# Nanobody changes at the surface of a flavodoxin

A loop tryptophan, set between an aspartate and a methionine, marks this site on flavodoxin from Erysipelotrichaceae. Nearby lie an aromatic loop and two loops rich in glycine, serine and threonine. All structures and binding changes here come from a computational model that scores predicted interfaces, and none is measured.

Target sequence: MSILVSYFSTGGVTANAAKKIAAVTGGRIFEIEPEIPYSFKDLDWMDSHSRSTLESKDPNAKVALKKLPNLIGVKTLFVGFPVWWYTCPKIIDTFLASLNLKGIQVIPFCTSGGTPLQTCEKKMKASNPGLDWKPGLRLTASTTLEQIRAWIDSLNLA

Starting nanobody: QVQLQESGGGLVQAGGSLRLSCTTSGLTLRNYWASWFRQAPGEEREFVGAISPIGGSTDYADSVKGRFTISRDNAKNTFYLQMNSLKTEDTAVYYCAAKNPEYKGNRDYYDYWGQGTQVTVSS

Modelled complex:
């Protein structure tokens, strides 16, 4: 299986987006998990002292990972996340930095309340300039498998 | 199918009180950020207040602070707006809204909206 669909999700929205991409591509799914799970209090974005808020303010934050995927045979990595404060959560930066991605196409996808993926792509590309980034997609609950297929076809991965 | 339905609107004299309810179905409210908005005729919709999924944090517009209180009953999939010391300028259609907290940092964008309930404050 040459396609790995990885994602971070705290409430299932991004997990469902990843499942749709896996259904279209036949790719294997990998959940990006912190070693210490986020509680509801950790996720309170209106609390200036919550774990997620403190992580967002620290440009050097790293989030310990529960496990890493096996990349043998992988040529394409999808990386999915909910948008946190107009960028990816710090666990995504930690995940990408923890992998050897030479020769692997990296395709972002996100879920958001309205923030376009392009905002996140610019910051992710700046933080990871040596990766083979491909154009991503923002998915919503209404995104169809047909729309995902059209996106994947536009990337010329086959 | 997610549905939000406001109730409790009506006519009230200035200085009075009114309690709005937002009954939700098709979602588990405890997992959602819940908010009230209002829109007076000819004006843009404005934020009134928000409450976090478990109720640990609240935020209110300056125009209603100290007078309005948001609460939630997650067991009944319902959240509320208690409006006290009402003024004629509080006259508006009030909308409830819900947002999945998985994504963060955009106060004004919500996934689900109610149809609105009229509140009219007479002098």
């Amino acid at each position: 299986m040459s396609i790995l669909v990885s994602y971070f999700s705290t409430g299932g929205v991004t997990a469902n987006a990843a499942k749709k991409i896996a259904a279209v591509t036949g790719g294997r799914i990998f959940e990006i998990e912190p070693e210490i799970p986020y509680s509801f209090k950790d996720l309170d974005w209106m609390d200036s002292h919550s774990r997620s808020t403190l992580e967002s303010k620290d440009p050097n934050a790293k989030v310990a990972l529960k496990k890493l995927p096996n990349l043998i045979g992988v040529k394409t990595l999808f990386v999915g996340f909910p948008v946190w404060w107009y960028t990816c959560p710090k666990i995504i930066d930690t995940f990408l930095a923890s992998l050897n991605l030479k020769g692997i196409q990296v395709i972002p996808f996100c879920t958001s309340g309205g923030t376009p993926l392009q905002t996140c792509e610019k910051k992710m590309k700046a933080s990871n300039p040596g990766l083979d980034w491909k154009p991503g997609l923002r998915l919503t609950a209404s995104t169809t498998l047909e729309q995902i297929r059209a996106w994947i076809d536009s990337l010329n991965l086959a | 199918q997610v549905q939000l339905q406001e109730s409790g609107g009506g006519l009230v004299q200035a200085g009075g009180s009114l309690r709005l309810s937002c009954t939700t179905s098709g979602l588990t409210l405890r997992n959602y950020w819940a908010s009230w908005f209002r829109q007076a005729p000819g004006e843009e919709r404005e934020f009134v207040g928000a409450i976090s999924p478990i109720g640990g944090s609240t935020d209110y517009a300056d125009s209603v602070k100290g007078r309005f209180t948001i609460s939630r009953d997650n067991a009944k999939n319902t959240f509320y707006l208690q409006m006290n010391s009402l003024k004629t300028e509080d006259t508006a259609v009030y909308y409830c809204a819900a947002k999945n907290p998985e994504y963060k940092g955009n106060r004004d964008y919500y996934d689900y909206w109610g149809q609105g309930t009229q509140v009219t404050v007479s002098s």

Numbering runs sequentially along each chain rather than by an antibody scheme. Each candidate is built from and compared with the reference, the best design so far.

(1) Ser52Gly changes a binder CDR2 residue that grazes target Asp44, and Gly105Phe a CDR3 residue whose backbone hydrogen-bonds to target Tyr86. Predicted affinity is lower, and neither change is kept. The candidate cannot be placed reliably on the target, so contacts offer no explanation.

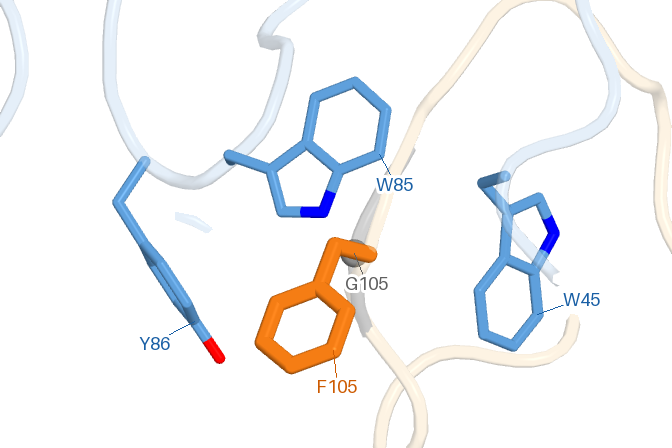
Gly105Phe is shown with target Trp45, Trp85 and Tyr86, with the old residue gray, the new one orange and the target blue. Only one of the repeated predictions is pictured each time, with dashes for its possible hydrogen bonds; the discussion ignores those that don't recur across predictions.

(2) Glu102Tyr and Tyr103Thr alter adjacent CDR3 residues. The glutamate hydrogen-bonds to target Ser9, Thr14 and the backbone from Gly11 to Thr14, while the tyrosine rests on target Thr111, Ser112 and Gly113. The result is a large predicted loss. No dependable pose emerges, so disruption of those contacts is only a plausible cause.

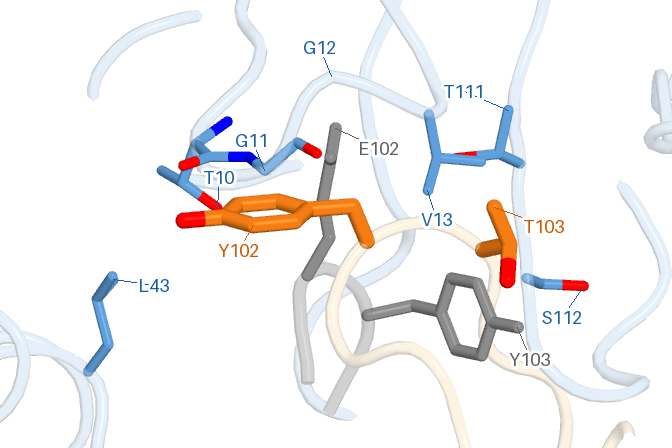
Glu102Tyr and Tyr103Thr are overlaid on the earlier pose beside target Thr10 to Val13, Thr111 and Ser112.

(3) Pro101Phe replaces a CDR3 residue with no stable contact. Lys104Leu replaces one that lies among target Leu43, Trp45, Ser52, Trp84 and Trp85 and hydrogen-bonds to the Leu43 backbone. Computed binding goes up sharply, and this becomes the reference. The phenylalanine reaches target Thr10, Gly11, Phe40 and Leu43, while the leucine keeps the tryptophan contacts. Added nonpolar packing probably helps, though neither change is isolated.

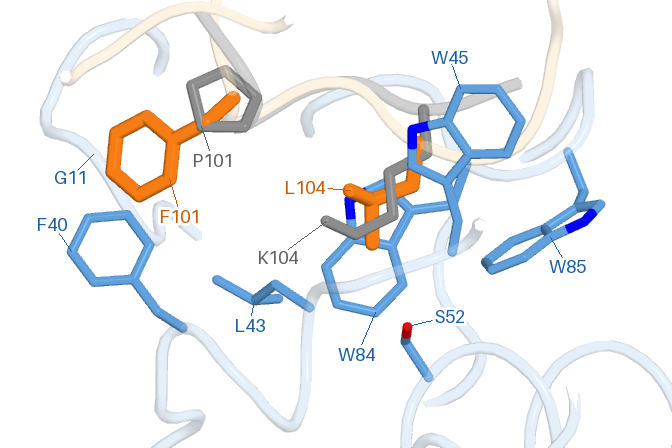
Lys104Leu and Pro101Phe appear with target Phe40, Leu43, Trp45, Trp84 and Trp85.

(4) Ser57Thr, Glu102Arg, Tyr103Phe and Tyr109Ser come together. On the target, the serine bonds to Asp44, the glutamate holds the Ser9 loop, and the tyrosines cover Thr111 to Thr115. Predicted affinity is far lower. The threonine, phenylalanine and new serine stay near the same partners, but the arginine side chain bonds only to target Gly11. A long cation probably suits this loop poorly, since backbone amides favor anions.

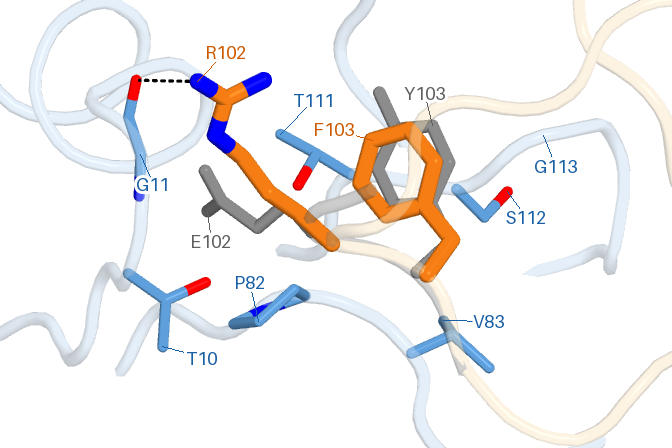
Glu102Arg and Tyr103Phe are drawn with target Gly11, Pro82 and Thr111 to Gly113.

(5) Asp59Val changes a CDR2 contact with target Met46, and Leu104Lys returns lysine to the position among the target tryptophans. Computed binding goes down. The valine still meets Met46 and the lysine regains its bond to target Leu43, but binder Asp108 loses its bond to target Tyr86. Burying a charge may be costly, although the valine could also contribute.

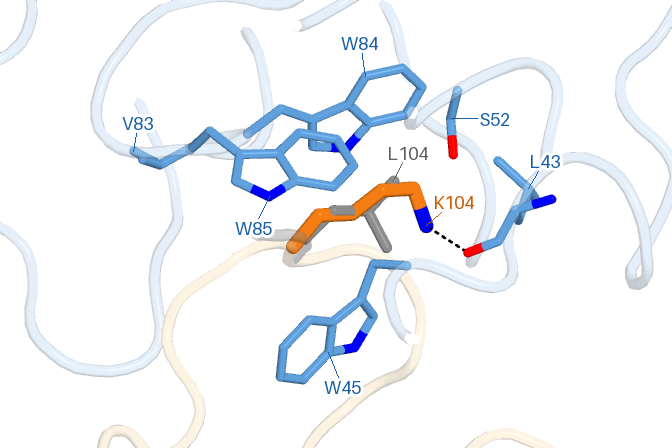
Leu104Lys sits among target Leu43, Trp45, Trp84 and Trp85.

(6) Glu102Thr and Tyr103Phe replace the residues facing the target's Ser9 loop and Thr111 to Gly113. Predicted affinity is about the same, and the reference stands. The threonine touches target Thr10 without the glutamate's side-chain bonds, and the phenylalanine adds target Pro82. The contacts do not explain this tolerance, though the two changes may offset each other.

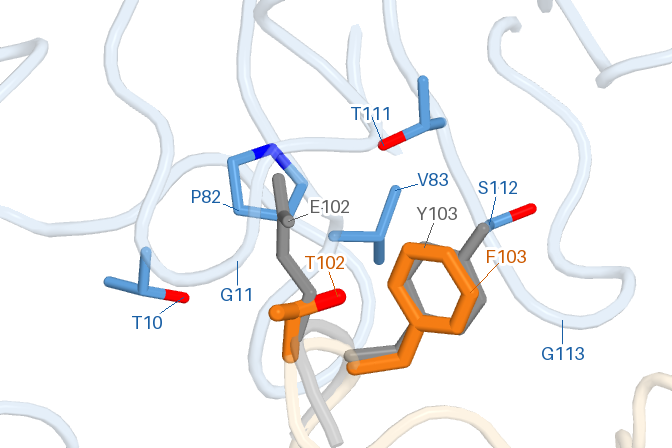
Glu102Thr and Tyr103Phe appear beside target Thr10, Pro82 and Thr111 to Gly113.

(7) Glu102Asp shortens the acid in the target's Ser9 loop, and Asp111Val changes a CDR3 residue that brushes target Ser112 and Gly113. A large predicted loss follows. The new aspartate bonds to target Thr10 and Gly11 but not Ser9 or Thr14, and the valine remains peripheral. The shorter acid probably cannot reach far enough to satisfy its charge.

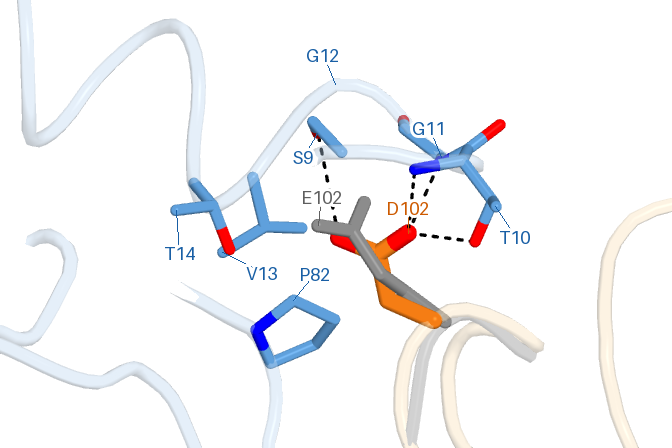
Glu102Asp is shown against target Ser9 to Thr14 and Pro82.

(8) Ser57Arg replaces the CDR2 serine bonded to target Asp44, while Glu102Asp again shortens the acid bonded to target Ser9 and Thr14. Predicted affinity is lower. The arginine forms salt bridges with target Asp44 and Asp47, but the aspartate again misses Ser9 and Thr14. The bridges may partly compensate, as the loss is smaller than in candidate 7.

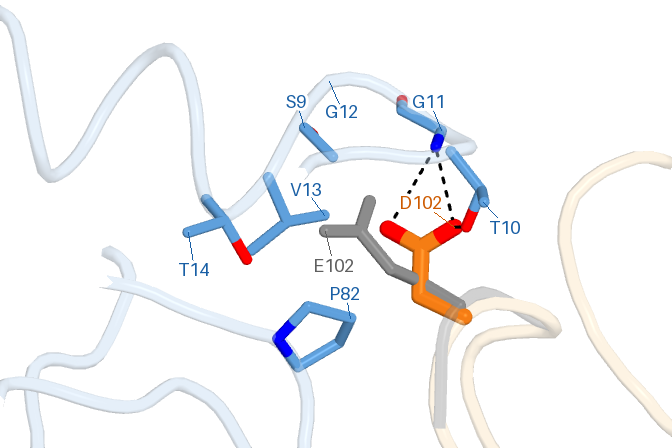
Glu102Asp is drawn with the target segment from Ser9 to Thr14.

(9) Lys99Ile changes a CDR3 residue that skims target Trp45, and Leu104Phe enlarges the residue among the target tryptophans. Computed binding holds roughly level, and neither is adopted. The isoleucine meets target Gly113. The phenylalanine adds target Ser52 but loses a backbone bond to target Trp85, suggesting room for a ring without clear benefit.

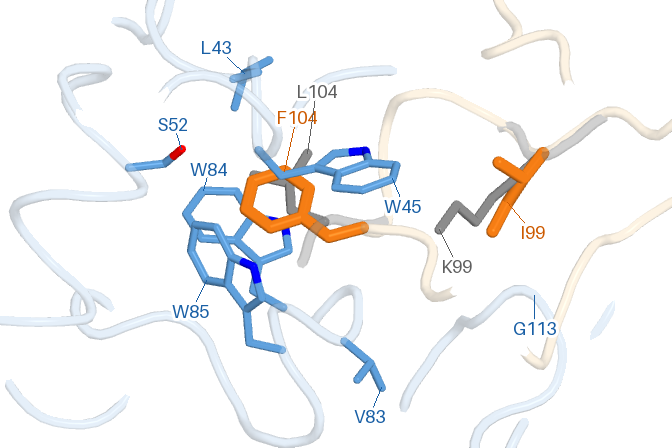
Leu104Phe and Lys99Ile appear with target Trp45, Ser52, Trp84, Trp85 and Gly113.

(10) Tyr103His changes the ring on target Thr111 to Gly113, and Leu104Gly removes the side chain touching target Leu43 and the tryptophans. Predicted affinity is essentially unchanged, so the reference stays. The histidine hydrogen-bonds to target Thr111 and Ser112, while the glycine retains backbone bonds to target Val83 and Trp85. Either the new bonds balance the lost packing, or the backbone matters most at binder position 104.

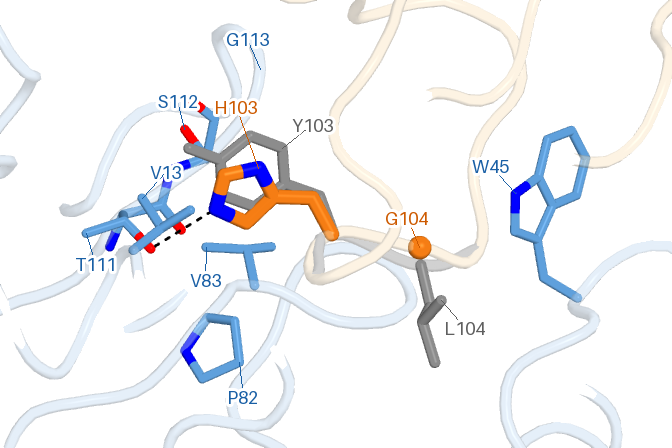
Tyr103His and Leu104Gly are shown with target Trp45, Val83, Thr111 and Ser112.

(11) Asn31Arg changes a CDR1 residue without a lasting contact, and Tyr109Glu a CDR3 residue lying on target Gly113 to Thr115. There is a predicted gain, and both carry forward. The glutamate keeps that packing and hydrogen-bonds to the Thr115 side chain and the backbone of Gly114 and Thr115, while the arginine only grazes target Gly11. The new bonds are a plausible cause, but the changes are not separated.

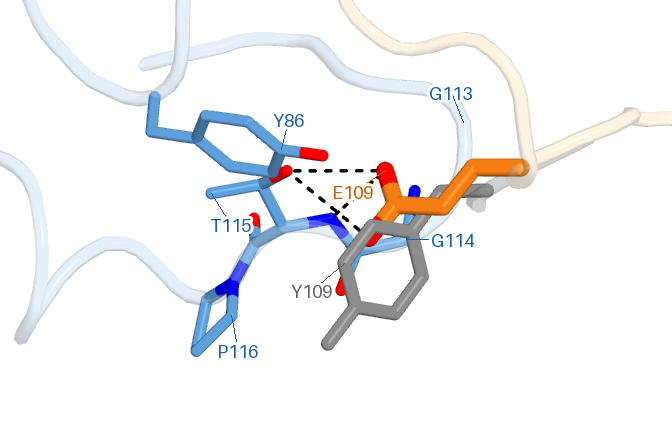
Tyr109Glu lies beside target Tyr86 and Gly113 to Pro116.

(12) Trp33His shrinks a CDR1 residue on target Asp44, Trp45 and Met46, and Phe101Leu one on target Thr10, Gly11, Phe40 and Leu43. Computed binding hardly moves, and neither is kept. The histidine hydrogen-bonds to Trp45, and the leucine retains Phe40 and Leu43. New contacts from binder Arg30 and Ala50 may make up for the lost surface.

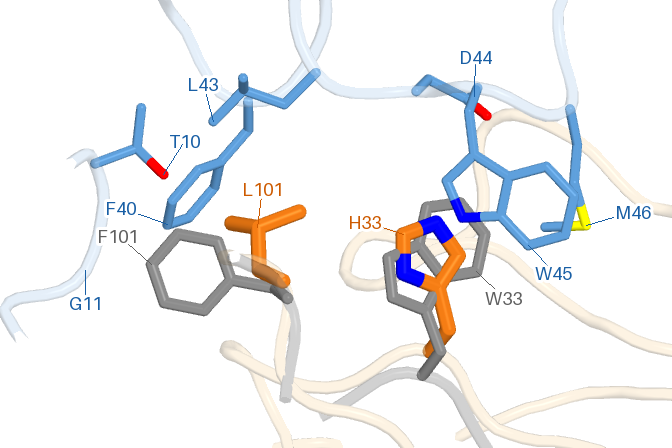
Phe101Leu and Trp33His are drawn with target Phe40 and Leu43 to Met46.

(13) Asn100Leu and Tyr103Gln replace CDR3 residues that touch target Val13, with the tyrosine also covering target Thr111 to Gly113. Predicted affinity is much lower. The leucine keeps Val13, whereas the glutamine loses it and bonds to the Gly113 backbone. Losing the ring may be costly, although an effect of the leucine cannot be excluded.

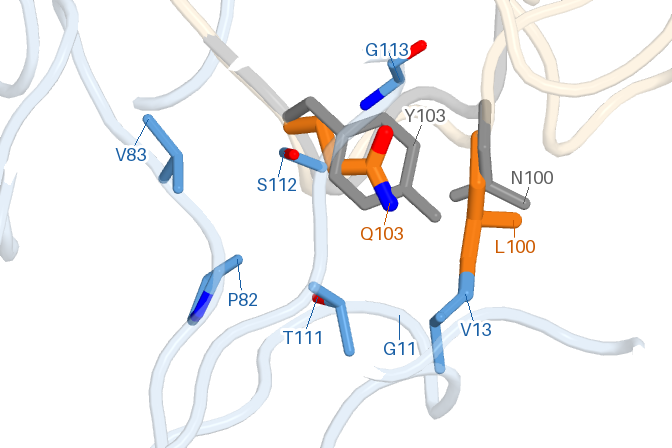
Tyr103Gln and Asn100Leu appear with target Val13, Pro82 and Thr111 to Gly113.

(14) Glu102His and Tyr103His replace the acid in the target's Ser9 loop and the ring on target Val13 and Thr111 to Gly113. Computed binding goes down steeply. The side chain of binder His102 bonds only to target Gly11, and binder His103 bonds to target Thr111. Because candidate 10 tolerates His103, a poor fit of His102 is the likelier cause.

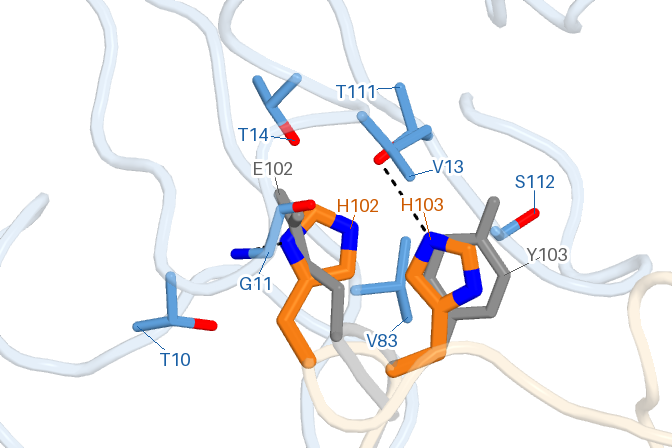
Glu102His and Tyr103His are shown near target Gly11, Val13, Thr14 and Thr111.

(15) Ile54Leu changes a CDR2 contact with target Phe40, and Lys99Ile again replaces the lysine skimming target Trp45. Predicted affinity is higher, making this the reference. The leucine still meets Phe40, and the isoleucine only brushes target Gly113. These contacts leave the gain unexplained.

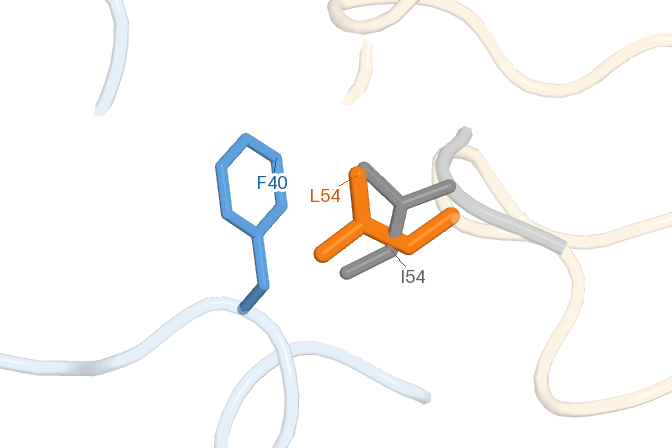
Ile54Leu is drawn beside target Phe40.

(16) Leu29Val and Trp33Ala in CDR1 accompany Asn106Met and Asp108Gly in CDR3. The leucine and aspartate have no persistent contact, the tryptophan covers target Asp44 to Met46, and the asparagine bonds to target Tyr86. Computed binding goes up, and all four are retained. The methionine lies against target Val83 and Tyr86, and the backbones of binder Arg107 and Gly108 bond to that tyrosine. The alanine makes little contact, but binder Ala50 and Ser52 meet target Trp45 and Met46, respectively. A closer fit around Tyr86 may contribute, though no single change can be credited.

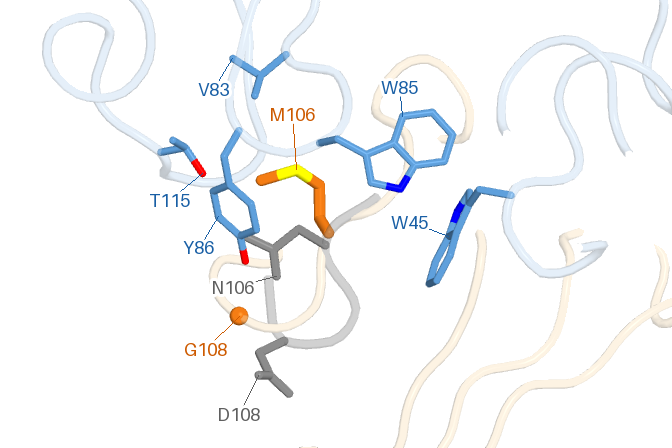
Asn106Met and Asp108Gly appear with target Val83, Trp85 and Tyr86.

(17) Ser57Gly removes the hydroxyl bonded to target Asp44, and Glu102Leu replaces the acid bonded to the target's Ser9 loop. The predicted loss is large, and the reference stands. The glycine scarcely reaches the target, and the leucine touches target Gly11 and Val13 without side-chain hydrogen bonds. Lost polar contacts at either position probably contribute.

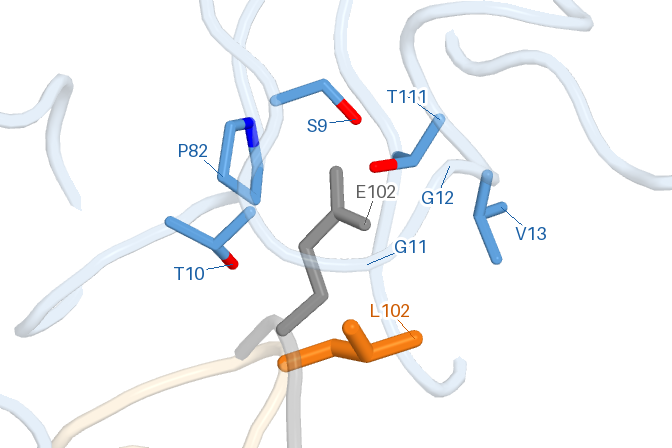
Glu102Leu is shown with target Ser9 to Val13, Pro82 and Thr111.

Candidate 16 is the best design overall, with a confidently modelled interface and far higher predicted affinity than the start. It carries Leu29Val, Asn31Arg, Trp33Ala, Ile54Leu, Lys99Ile, Pro101Phe, Lys104Leu, Asn106Met, Asp108Gly and Tyr109Glu.

Final sequence: QVQLQESGGGLVQAGGSLRLSCTTSGLTVRRYAASWFRQAPGEEREFVGAISPLGGSTDYADSVKGRFTISRDNAKNTFYLQMNSLKTEDTAVYYCAAINFEYLGMRGEYDYWGQGTQVTVSS

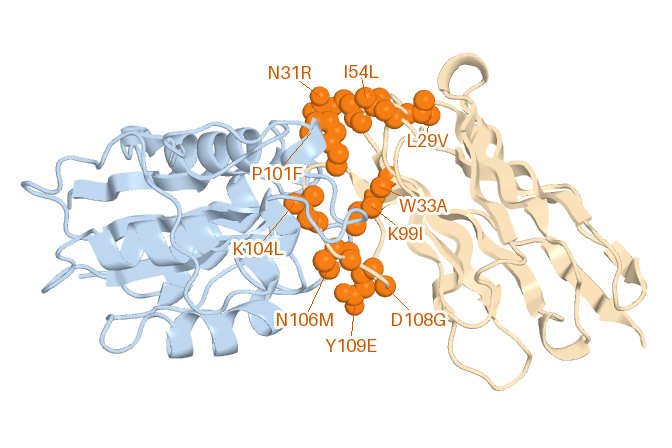
The final complex shows the target in pale blue and the binder in pale orange, with side chains that differ from the start as orange spheres.

The predictions favor an interface carried by CDR3, with a glutamate at each of the target's glycine-rich loops: binder Glu102 at Ser9 to Thr14, and binder Glu109 at Gly114 and Thr115. Between them, they favor a nonpolar residue at 101 against target Phe40 and a ring at 103 against target Thr111 and Ser112. Position 104 suits an uncharged residue whose backbone pairs with target Val83 and Trp85. Binder Met106 and the backbone at 107 and 108 engage target Tyr86, while CDR2 supports the interface at target Asp44 to Met46 without needing a large residue at binder position 33.

The predictions disfavor candidates with aspartate, arginine, histidine, leucine or tyrosine at binder position 102, where threonine alongside Phe103 is the only tolerated replacement tried. They also disfavor those with threonine or glutamine at 103, lysine at 104 or phenylalanine at 105. Because every candidate combines changes, these preferences remain inferences.